The target is a DUF306 domain-containing protein from Gammaproteobacteria.

Target sequence: MKYTLSSAALLALLIFLPSATAQDSGATPLVGSWGGPLVIGEDDLGLIFNITMADGEYSASMISDGLGIYGMPADRVSLRGLSLTVIIRRLDVEFTGTLRFDEAGEELLRIDASWFQGSEMVPVVLRPVE

Starting minibinder sequence: MKLKFKLVGNFRLKDGRLKRSEKIVTKNASPGIQRIIELEVKVVVWNQPGFQDGIVDVYLVDEKGNEKLVDRYRVSI

Predicted starting complex, target first:
Amino acid sequence: MKYTLSSAALLALLIFLPSATAQDSGATPLVGSWGGPLVIGEDDLGLIFNITMADGEYSASMISDGLGIYGMPADRVSLRGLSLTVIIRRLDVEFTGTLRFDEAGEELLRIDASWFQGSEMVPVVLRPVE
Amino acid sequence: MKLKFKLVGNFRLKDGRLKRSEKIVTKNASPGIQRIIELEVKVVVWNQPGFQDGIVDVYLVDEKGNEKLVDRYRVSI
Repeated sequence: MKYTLSSAALLALLIFLPSATAQDSGATPLVGSWGGPLVIGEDDLGLIFNITMADGEYSASMISDGLGIYGMPADRVSLRGLSLTVIIRRLDVEFTGTLRFDEAGEELLRIDASWFQGSEMVPVVLRPVE
Repeated sequence: MKLKFKLVGNFRLKDGRLKRSEKIVTKNASPGIQRIIELEVKVVVWNQPGFQDGIVDVYLVDEKGNEKLVDRYRVSI
């Protein structure tokens, strides 16, 4: 038993949609650029971490204009629950922070952290940057 | 006021040989920077192409150009 299905020809309107800018198979809420003040003495030296993910492992690169650092790789980046640790051995730096999400748990708003170097401890809040 | 970093030691050339050389780096000596001189030495060393090992002398330099040695570090990459 066969019957002919009559379909109206659907004129597809060609819509030029802007392409998505980036497809990152390693994207997580932590992946991205995170920046804030690094205040030592009265000087804001600035701190940016550029965080990436590859093969299930986080990596980070540090920028601090006041220190003269423009892409120093971290030796270790680990996220355990909401606790982030970044280790930069060549500077004797440990950065430890807590990821703060919005109430719905969907958007990572900031990283509330401490910068440890030598005997110094500096509070740092990092927020998304471009 | 400025900080002057004098790196004296072995630098690796592009062909892989080591050459004993000197490099001078100067930075502003704001109060915050003066509290973290050891950190600044680590950054200065990281920024010097080829530096492998040696001594870093740190001077405070006043506005008249007078220099005072304030620290010394032995560094090895």

All structures and binding outcomes described here were computed rather than measured.

The first variant carried valine in place of Ile55 in the binder, and the predicted outcome for engagement of the target was no change. This position lay in the binder's third strand, where neither side chain made steady contact with the target. Removing one carbon there left the interface with little to gain or lose, and the starting design remained the parent.

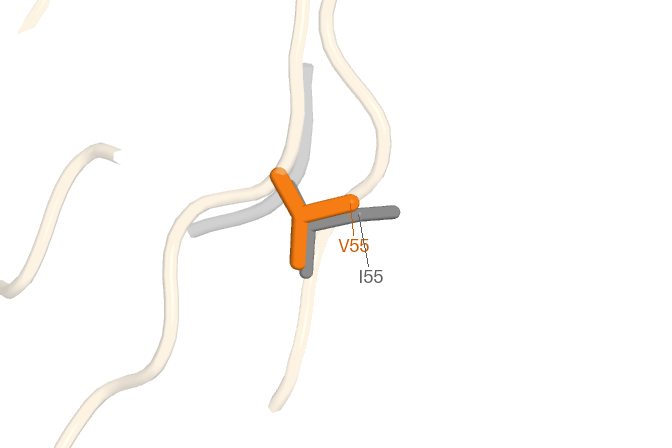
Valine in place of Ile55, with no target residue near enough to draw; close-ups show the old side chain in gray, the new one in orange and target residues in blue. Dashes in these pictures mark polar contacts in a single prediction; the text goes by what most predictions agree on, which may be fewer bonds.

In silico, serine in place of the binder's Glu40 left affinity about where it was. The glutamate, on the binder's helix, had only grazed target Gly66 and Leu67, and the shorter serine made no lasting contact. So light a touch was apparently dispensable. The mutation was not carried forward.

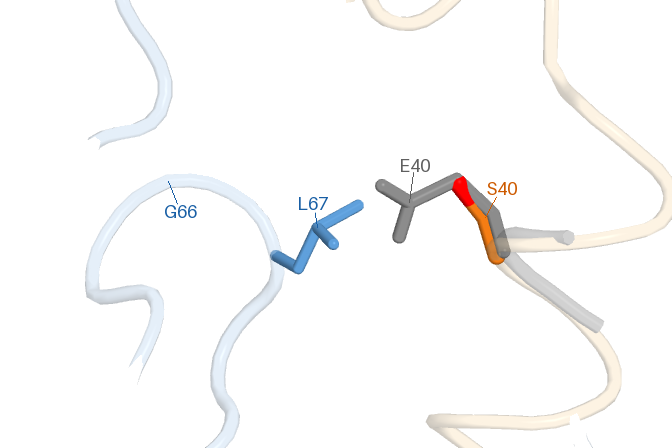
Serine in place of Glu40, beside target Gly66 and Leu67.

When lysine in place of Ser30 and glutamate in place of Trp46 were introduced together into the parent, predicted binding was greatly weakened. The binder's Ser30, in the loop before the helix, had hydrogen-bonded to target Asp43. Its Trp46, at the far end of the helix, had rested against target Gly71, Met72 and Arg90. The variant could not be placed on the target with confidence. Each new charge might have seemed a match for Asp43 or Arg90, but the pair gave up a short hydrogen bond donor and a broad aromatic surface. Either loss could have been responsible, and both mutations were dropped.

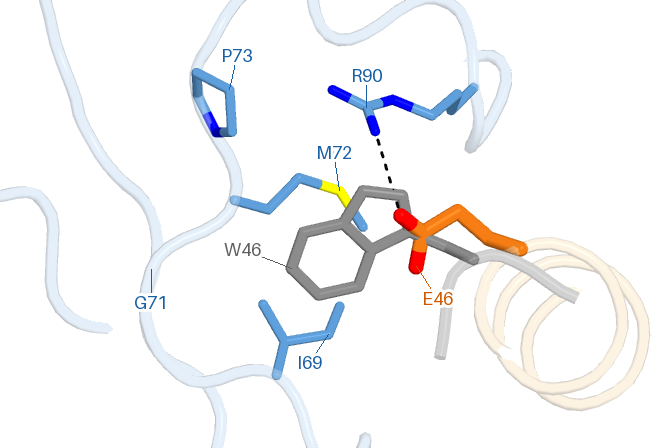
Glutamate in place of Trp46, with target Ile69, Gly71, Met72, Pro73 and Arg90.

Serine in place of Lys27 gave what was probably a worse binder, according to the prediction. From the binder's second strand, the lysine had reached over to hydrogen-bond with the backbone of target Leu67. Serine, presumably too short, made no steady contact, and the binder shifted. Its Ser30 and Gly32 lost their hydrogen bonds to target Asp43, and its Ile33 left target Leu45. New contacts from binder Arg35 to target Gln117 and Glu120, and from binder Ile36 to target Asp43, evidently did not compensate. The parent kept its lysine.

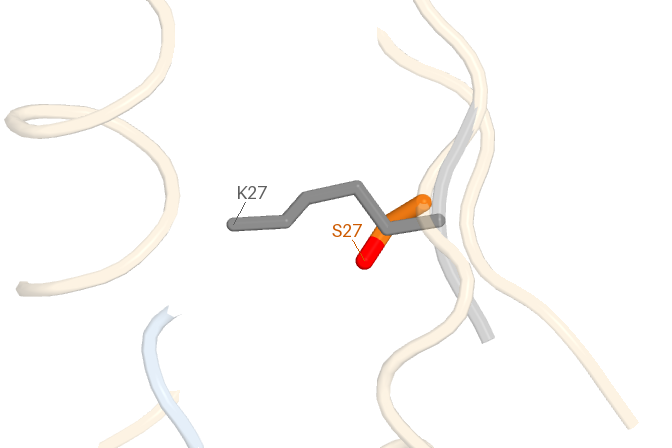
Serine in place of Lys27, with the old binder laid onto the new pose and no target residue close enough to draw.

In the variant with glutamine in place of the binder's Ser30, the modelled association with the target was far weaker than in the parent. No reliable pose emerged. Glutamine can donate hydrogen bonds as serine does, but from much farther out along its side chain, so the bond to target Asp43 probably depended on a short residue. This also suggested that the lysine tried here could have been harmful by itself. Serine stayed.

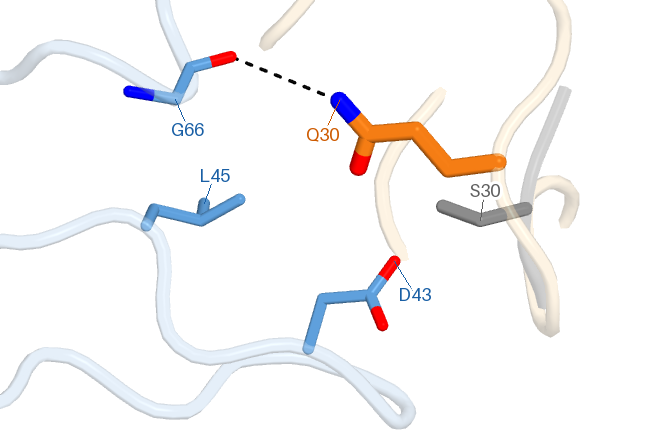
Glutamine in place of Ser30, near target Asp43, Leu45 and Gly66.

The computed outcome of tyrosine in place of the binder's Lys42 was a loss in engagement of the target. The lysine, on the helix, had lain against target Leu91, as the hydrocarbon stem of a lysine readily can. Tyrosine kept that contact and added target Arg90, but binder Ile33 came away from target Leu45. The bulkier ring may have altered how the helix sat, so that a local gain was paid for elsewhere. The variant was set aside.

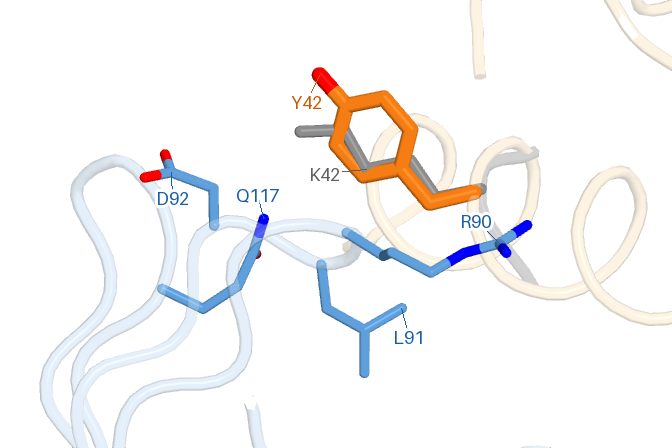
Tyrosine in place of Lys42, with target Arg90, Leu91, Asp92 and Gln117.

In silico, phenylalanine in place of the binder's Gly32 sharply lowered affinity for the target. The glycine, near the start of the helix, had formed a hydrogen bond to target Asp43 through its backbone. With phenylalanine, the binder's position on the target became uncertain. A backbone bond requires a close approach, which glycine allows and a large ring would be likely to obstruct. The parent was unchanged.

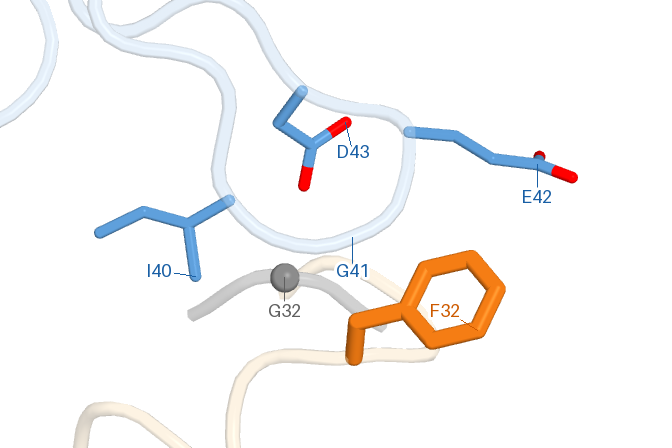
Phenylalanine in place of Gly32, next to target Ile40, Gly41, Glu42 and Asp43.

When asparagine was put in place of the parent's Val43, binding was predicted to be much weaker. This helix residue had made a hydrophobic contact with target Ile69, and the variant had no dependable pose. Asparagine is close to valine in size, but its amide needs hydrogen-bonding partners that an isoleucine side chain cannot supply. The cost of burying a polar group was the likely explanation, and valine was retained.

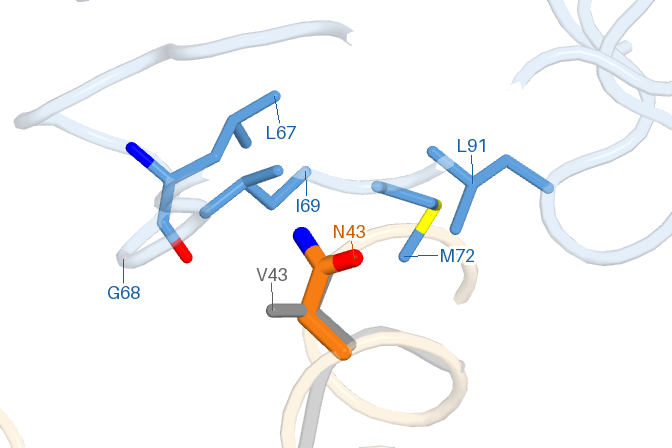
Asparagine in place of Val43, with the variant laid onto the earlier design's pose near target Leu67, Gly68, Ile69, Met72 and Leu91.

Threonine in place of Ile24, together with arginine in place of Lys27, gave a probably better binder in the prediction. Both positions lay in the binder's second strand. Position 24 had no steady contact with the target before or after. At position 27, lysine had bonded to the backbone of target Leu67 alone, whereas arginine bonded to the backbones of both Gly66 and Leu67. Its guanidinium group carries several donors and suits neighboring carbonyl oxygens. That made arginine the more plausible source of the gain, although neither mutation was tested alone. This variant became the parent.

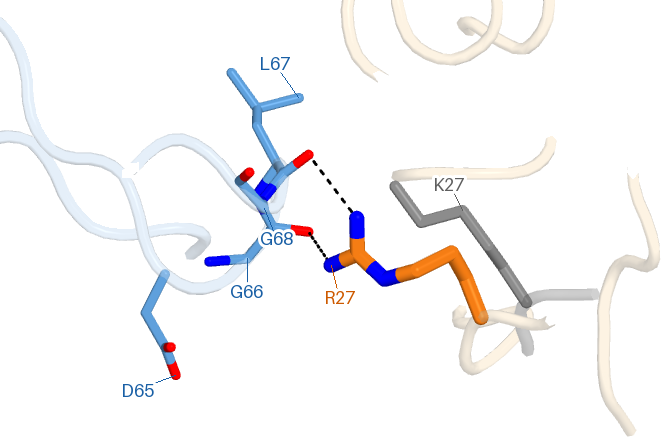
Arginine in place of Lys27, with target Asp65, Gly66, Leu67 and Gly68.

In the variant with isoleucine in place of the binder's Gln48, the association was computed to be about as strong as in the parent. Neither residue, in the loop after the helix, touched the target consistently. Added hydrophobicity seemingly offered nothing without a surface to settle against, and the mutation was not kept.

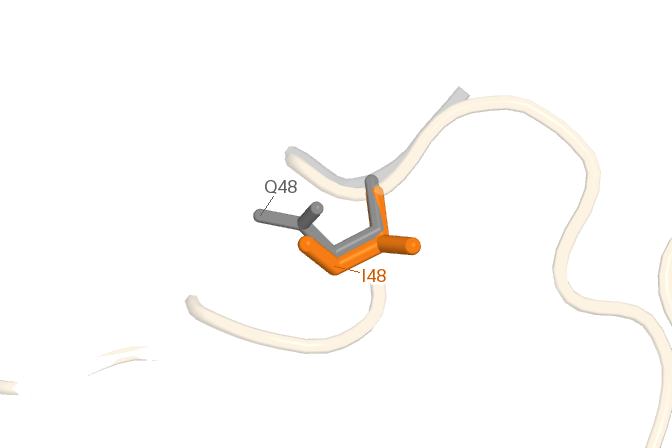
Isoleucine in place of Gln48, with no target residue within drawing range.

For isoleucine in place of the binder's Arg27, the predicted outcome was a large loss of engagement. Arginine had hydrogen-bonded to the backbone of target Gly66 and Leu67, which an isoleucine side chain cannot do, and the variant found no convincing placement. Together with the earlier serine, this suggested that the position needed both length and a donor at the tip. Arginine remained in the parent.

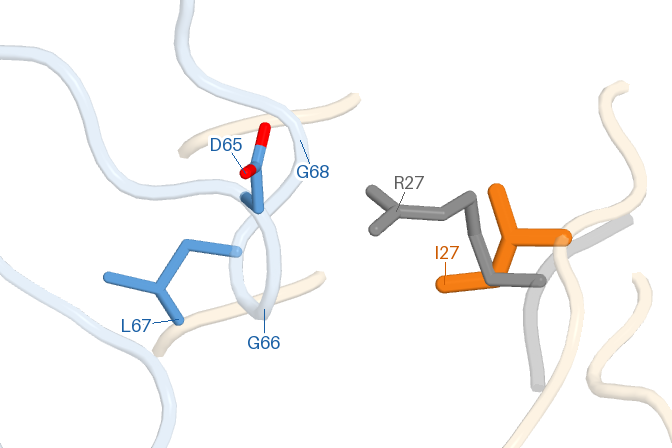
Isoleucine in place of Arg27, facing target Asp65, Gly66, Leu67 and Gly68.

In silico, arginine in place of the binder's Lys42 lowered affinity. Arginine preserved the contact with target Leu91 and added a hydrogen bond to the backbone of target Arg90, while binder Glu40 lost its contact with target Leu67. These changes did not clearly explain the result. As with tyrosine, a larger side chain gained a local contact yet fared worse, perhaps because the helix had to adjust around it. Lysine was kept.

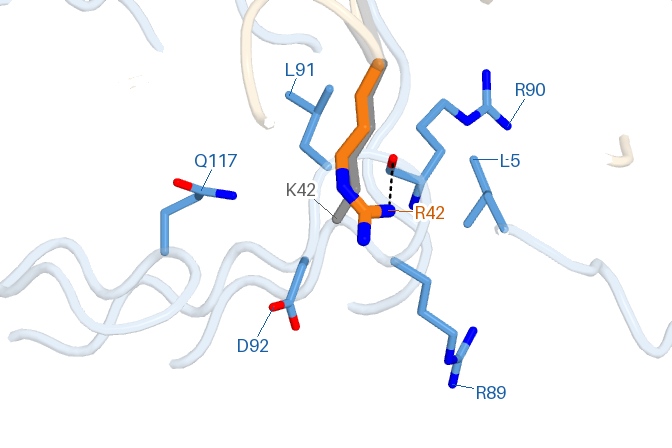
Arginine in place of Lys42, with the old binder laid onto the new pose and target Arg89, Arg90, Leu91, Asp92 and Gln117 among the residues drawn.

When leucine in place of Val44 was introduced into the parent, predicted binding improved. Neither side chain at this helix position made steady contact with the target. Elsewhere, binder Ile33, Arg35 and Glu40 lost their packing against target Leu45, Gly41 and Leu67, respectively, so the contacts did not account for the gain. Leucine generally favors a helix more than the beta-branched valine does, and it may have steadied the binder's own structure. The variant became the new parent.

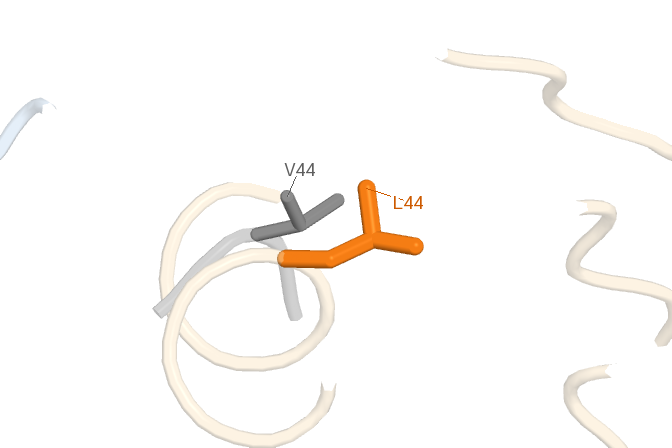
Leucine in place of Val44, with no target residue close enough to show.

Arginine in place of Pro31, combined with valine in place of Leu39, yielded what was predicted to be a far worse binder. The binder's Pro31, at the start of the helix, had only brushed target Asp43. Its Leu39, midway along, had nestled against target Leu67, Leu91 and Gln117. The variant could not be positioned reliably. Valine may have been too short to fill that space, and losing proline may have loosened the start of the helix, but the two effects could not be separated. Neither mutation was adopted.

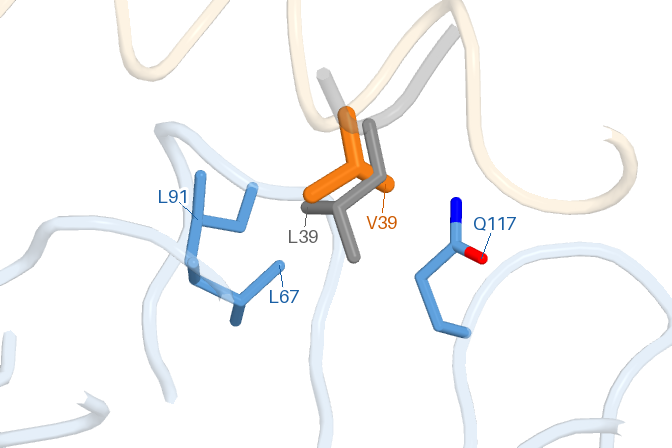
Valine in place of Leu39, with target Leu67, Leu91 and Gln117.

With glutamine in place of the binder's Leu39 as the only mutation, the modelled association was much weaker than in the parent. Again, no trustworthy pose was found. Glutamine had enough length, but it brought a polar amide to a site lined by target Leu67 and Leu91. The position appeared to need hydrophobic character, and possibly leucine's reach as well, given the variant containing valine. Leucine stayed.

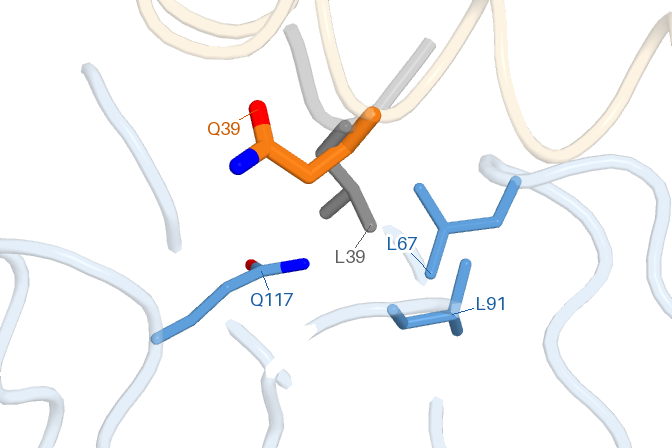
Glutamine in place of Leu39, among target Leu67, Leu91 and Gln117.

The computed outcome of histidine in place of Gly32 and valine in place of Ile33 was a large loss in engagement. In the parent, Gly32 had made its backbone hydrogen bond to target Asp43, while Ile33 had lightly touched target Asp43 and Leu45. The variant's placement was uncertain. Histidine probably crowded the approach to Asp43, as phenylalanine seemed to have done, though a contribution from the shorter valine could not be excluded. Both mutations were discarded.

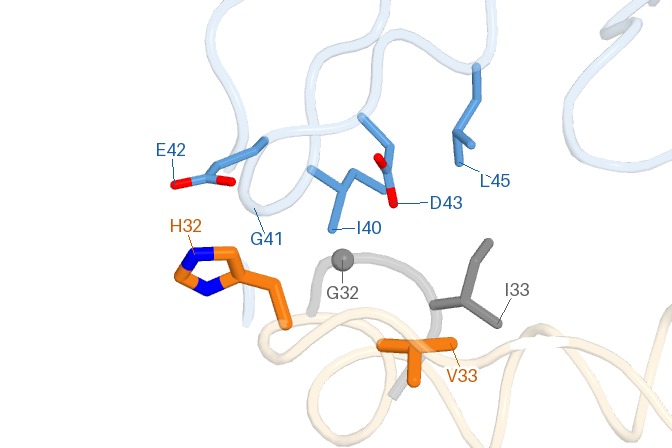
Histidine in place of Gly32 and valine in place of Ile33, with target Ile40, Gly41, Glu42, Asp43 and Leu45.

In silico, tyrosine in place of the binder's Phe5 raised affinity for the target. This residue lay in the first strand and had no steady target contact with or without the added hydroxyl. The one contact gained was elsewhere, where binder Ile33 now packed against target Asp43. A subtle adjustment of the binder's fold may have been involved, but the contacts did not establish a cause. The mutation was kept.

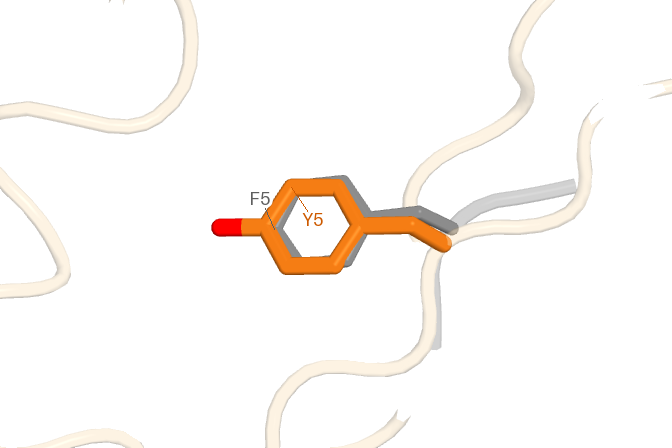
Tyrosine in place of Phe5, with no target residue near enough to appear.

That variant was the best design overall. It carried tyrosine in place of Phe5, threonine in place of Ile24, arginine in place of Lys27 and leucine in place of Val44. It was predicted to bind far better than the starting design, and its interface was modelled with confidence.

Final sequence: MKLKYKLVGNFRLKDGRLKRSEKTVTRNASPGIQRIIELEVKVLVWNQPGFQDGIVDVYLVDEKGNEKLVDRYRVSI

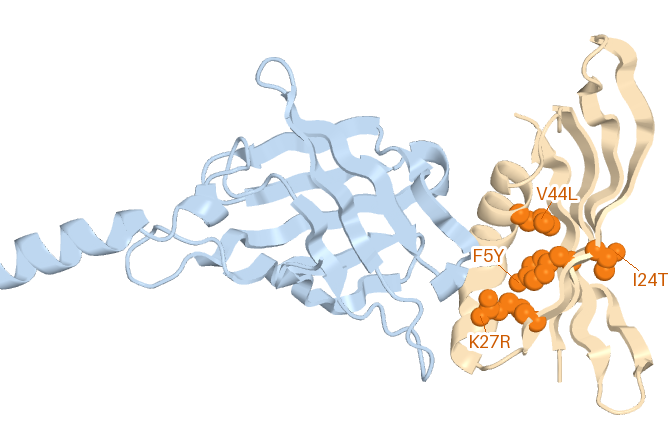
The final complex, with the target in pale blue, the binder in pale orange and the side chains that differ from the start as orange spheres.

For this target, the predictions favored a binder helix with a hydrophobic face. On it, Ile33 met target Asp43 and Leu45, Ile36 met target Ile40 and Glu120, Leu39 met target Leu67, Leu91 and Gln117, and Val43 met target Ile69. The binder's Trp46 covered target Gly71, Met72 and Arg90. Polar replacements at positions 39 and 43 were strongly disfavored, whereas the evidence for Trp46 came only from a double mutation.

Around that face, the predictions favored well-placed hydrogen bond donors. Binder position 27 suited a long side chain such as arginine, which in the final model bonded to the backbone of target Gly66. Near target Asp43, they favored small residues, with serine at binder position 30 and glycine at 32. Lysine at binder position 42, against target Leu91, was preferred to tyrosine or arginine. The binder's Arg35 formed a salt bridge with target Glu120, and its Asn47 bonded to the backbone of target Gly68, though neither was varied.

The changes to avoid, by these predictions, were bulk near target Asp43, polar groups on the hydrophobic face and a short or nonpolar residue at binder position 27. An extra contact did not guarantee better predicted binding, and conservative mutations away from the interface, at binder positions 5 and 44, proved worth exploring.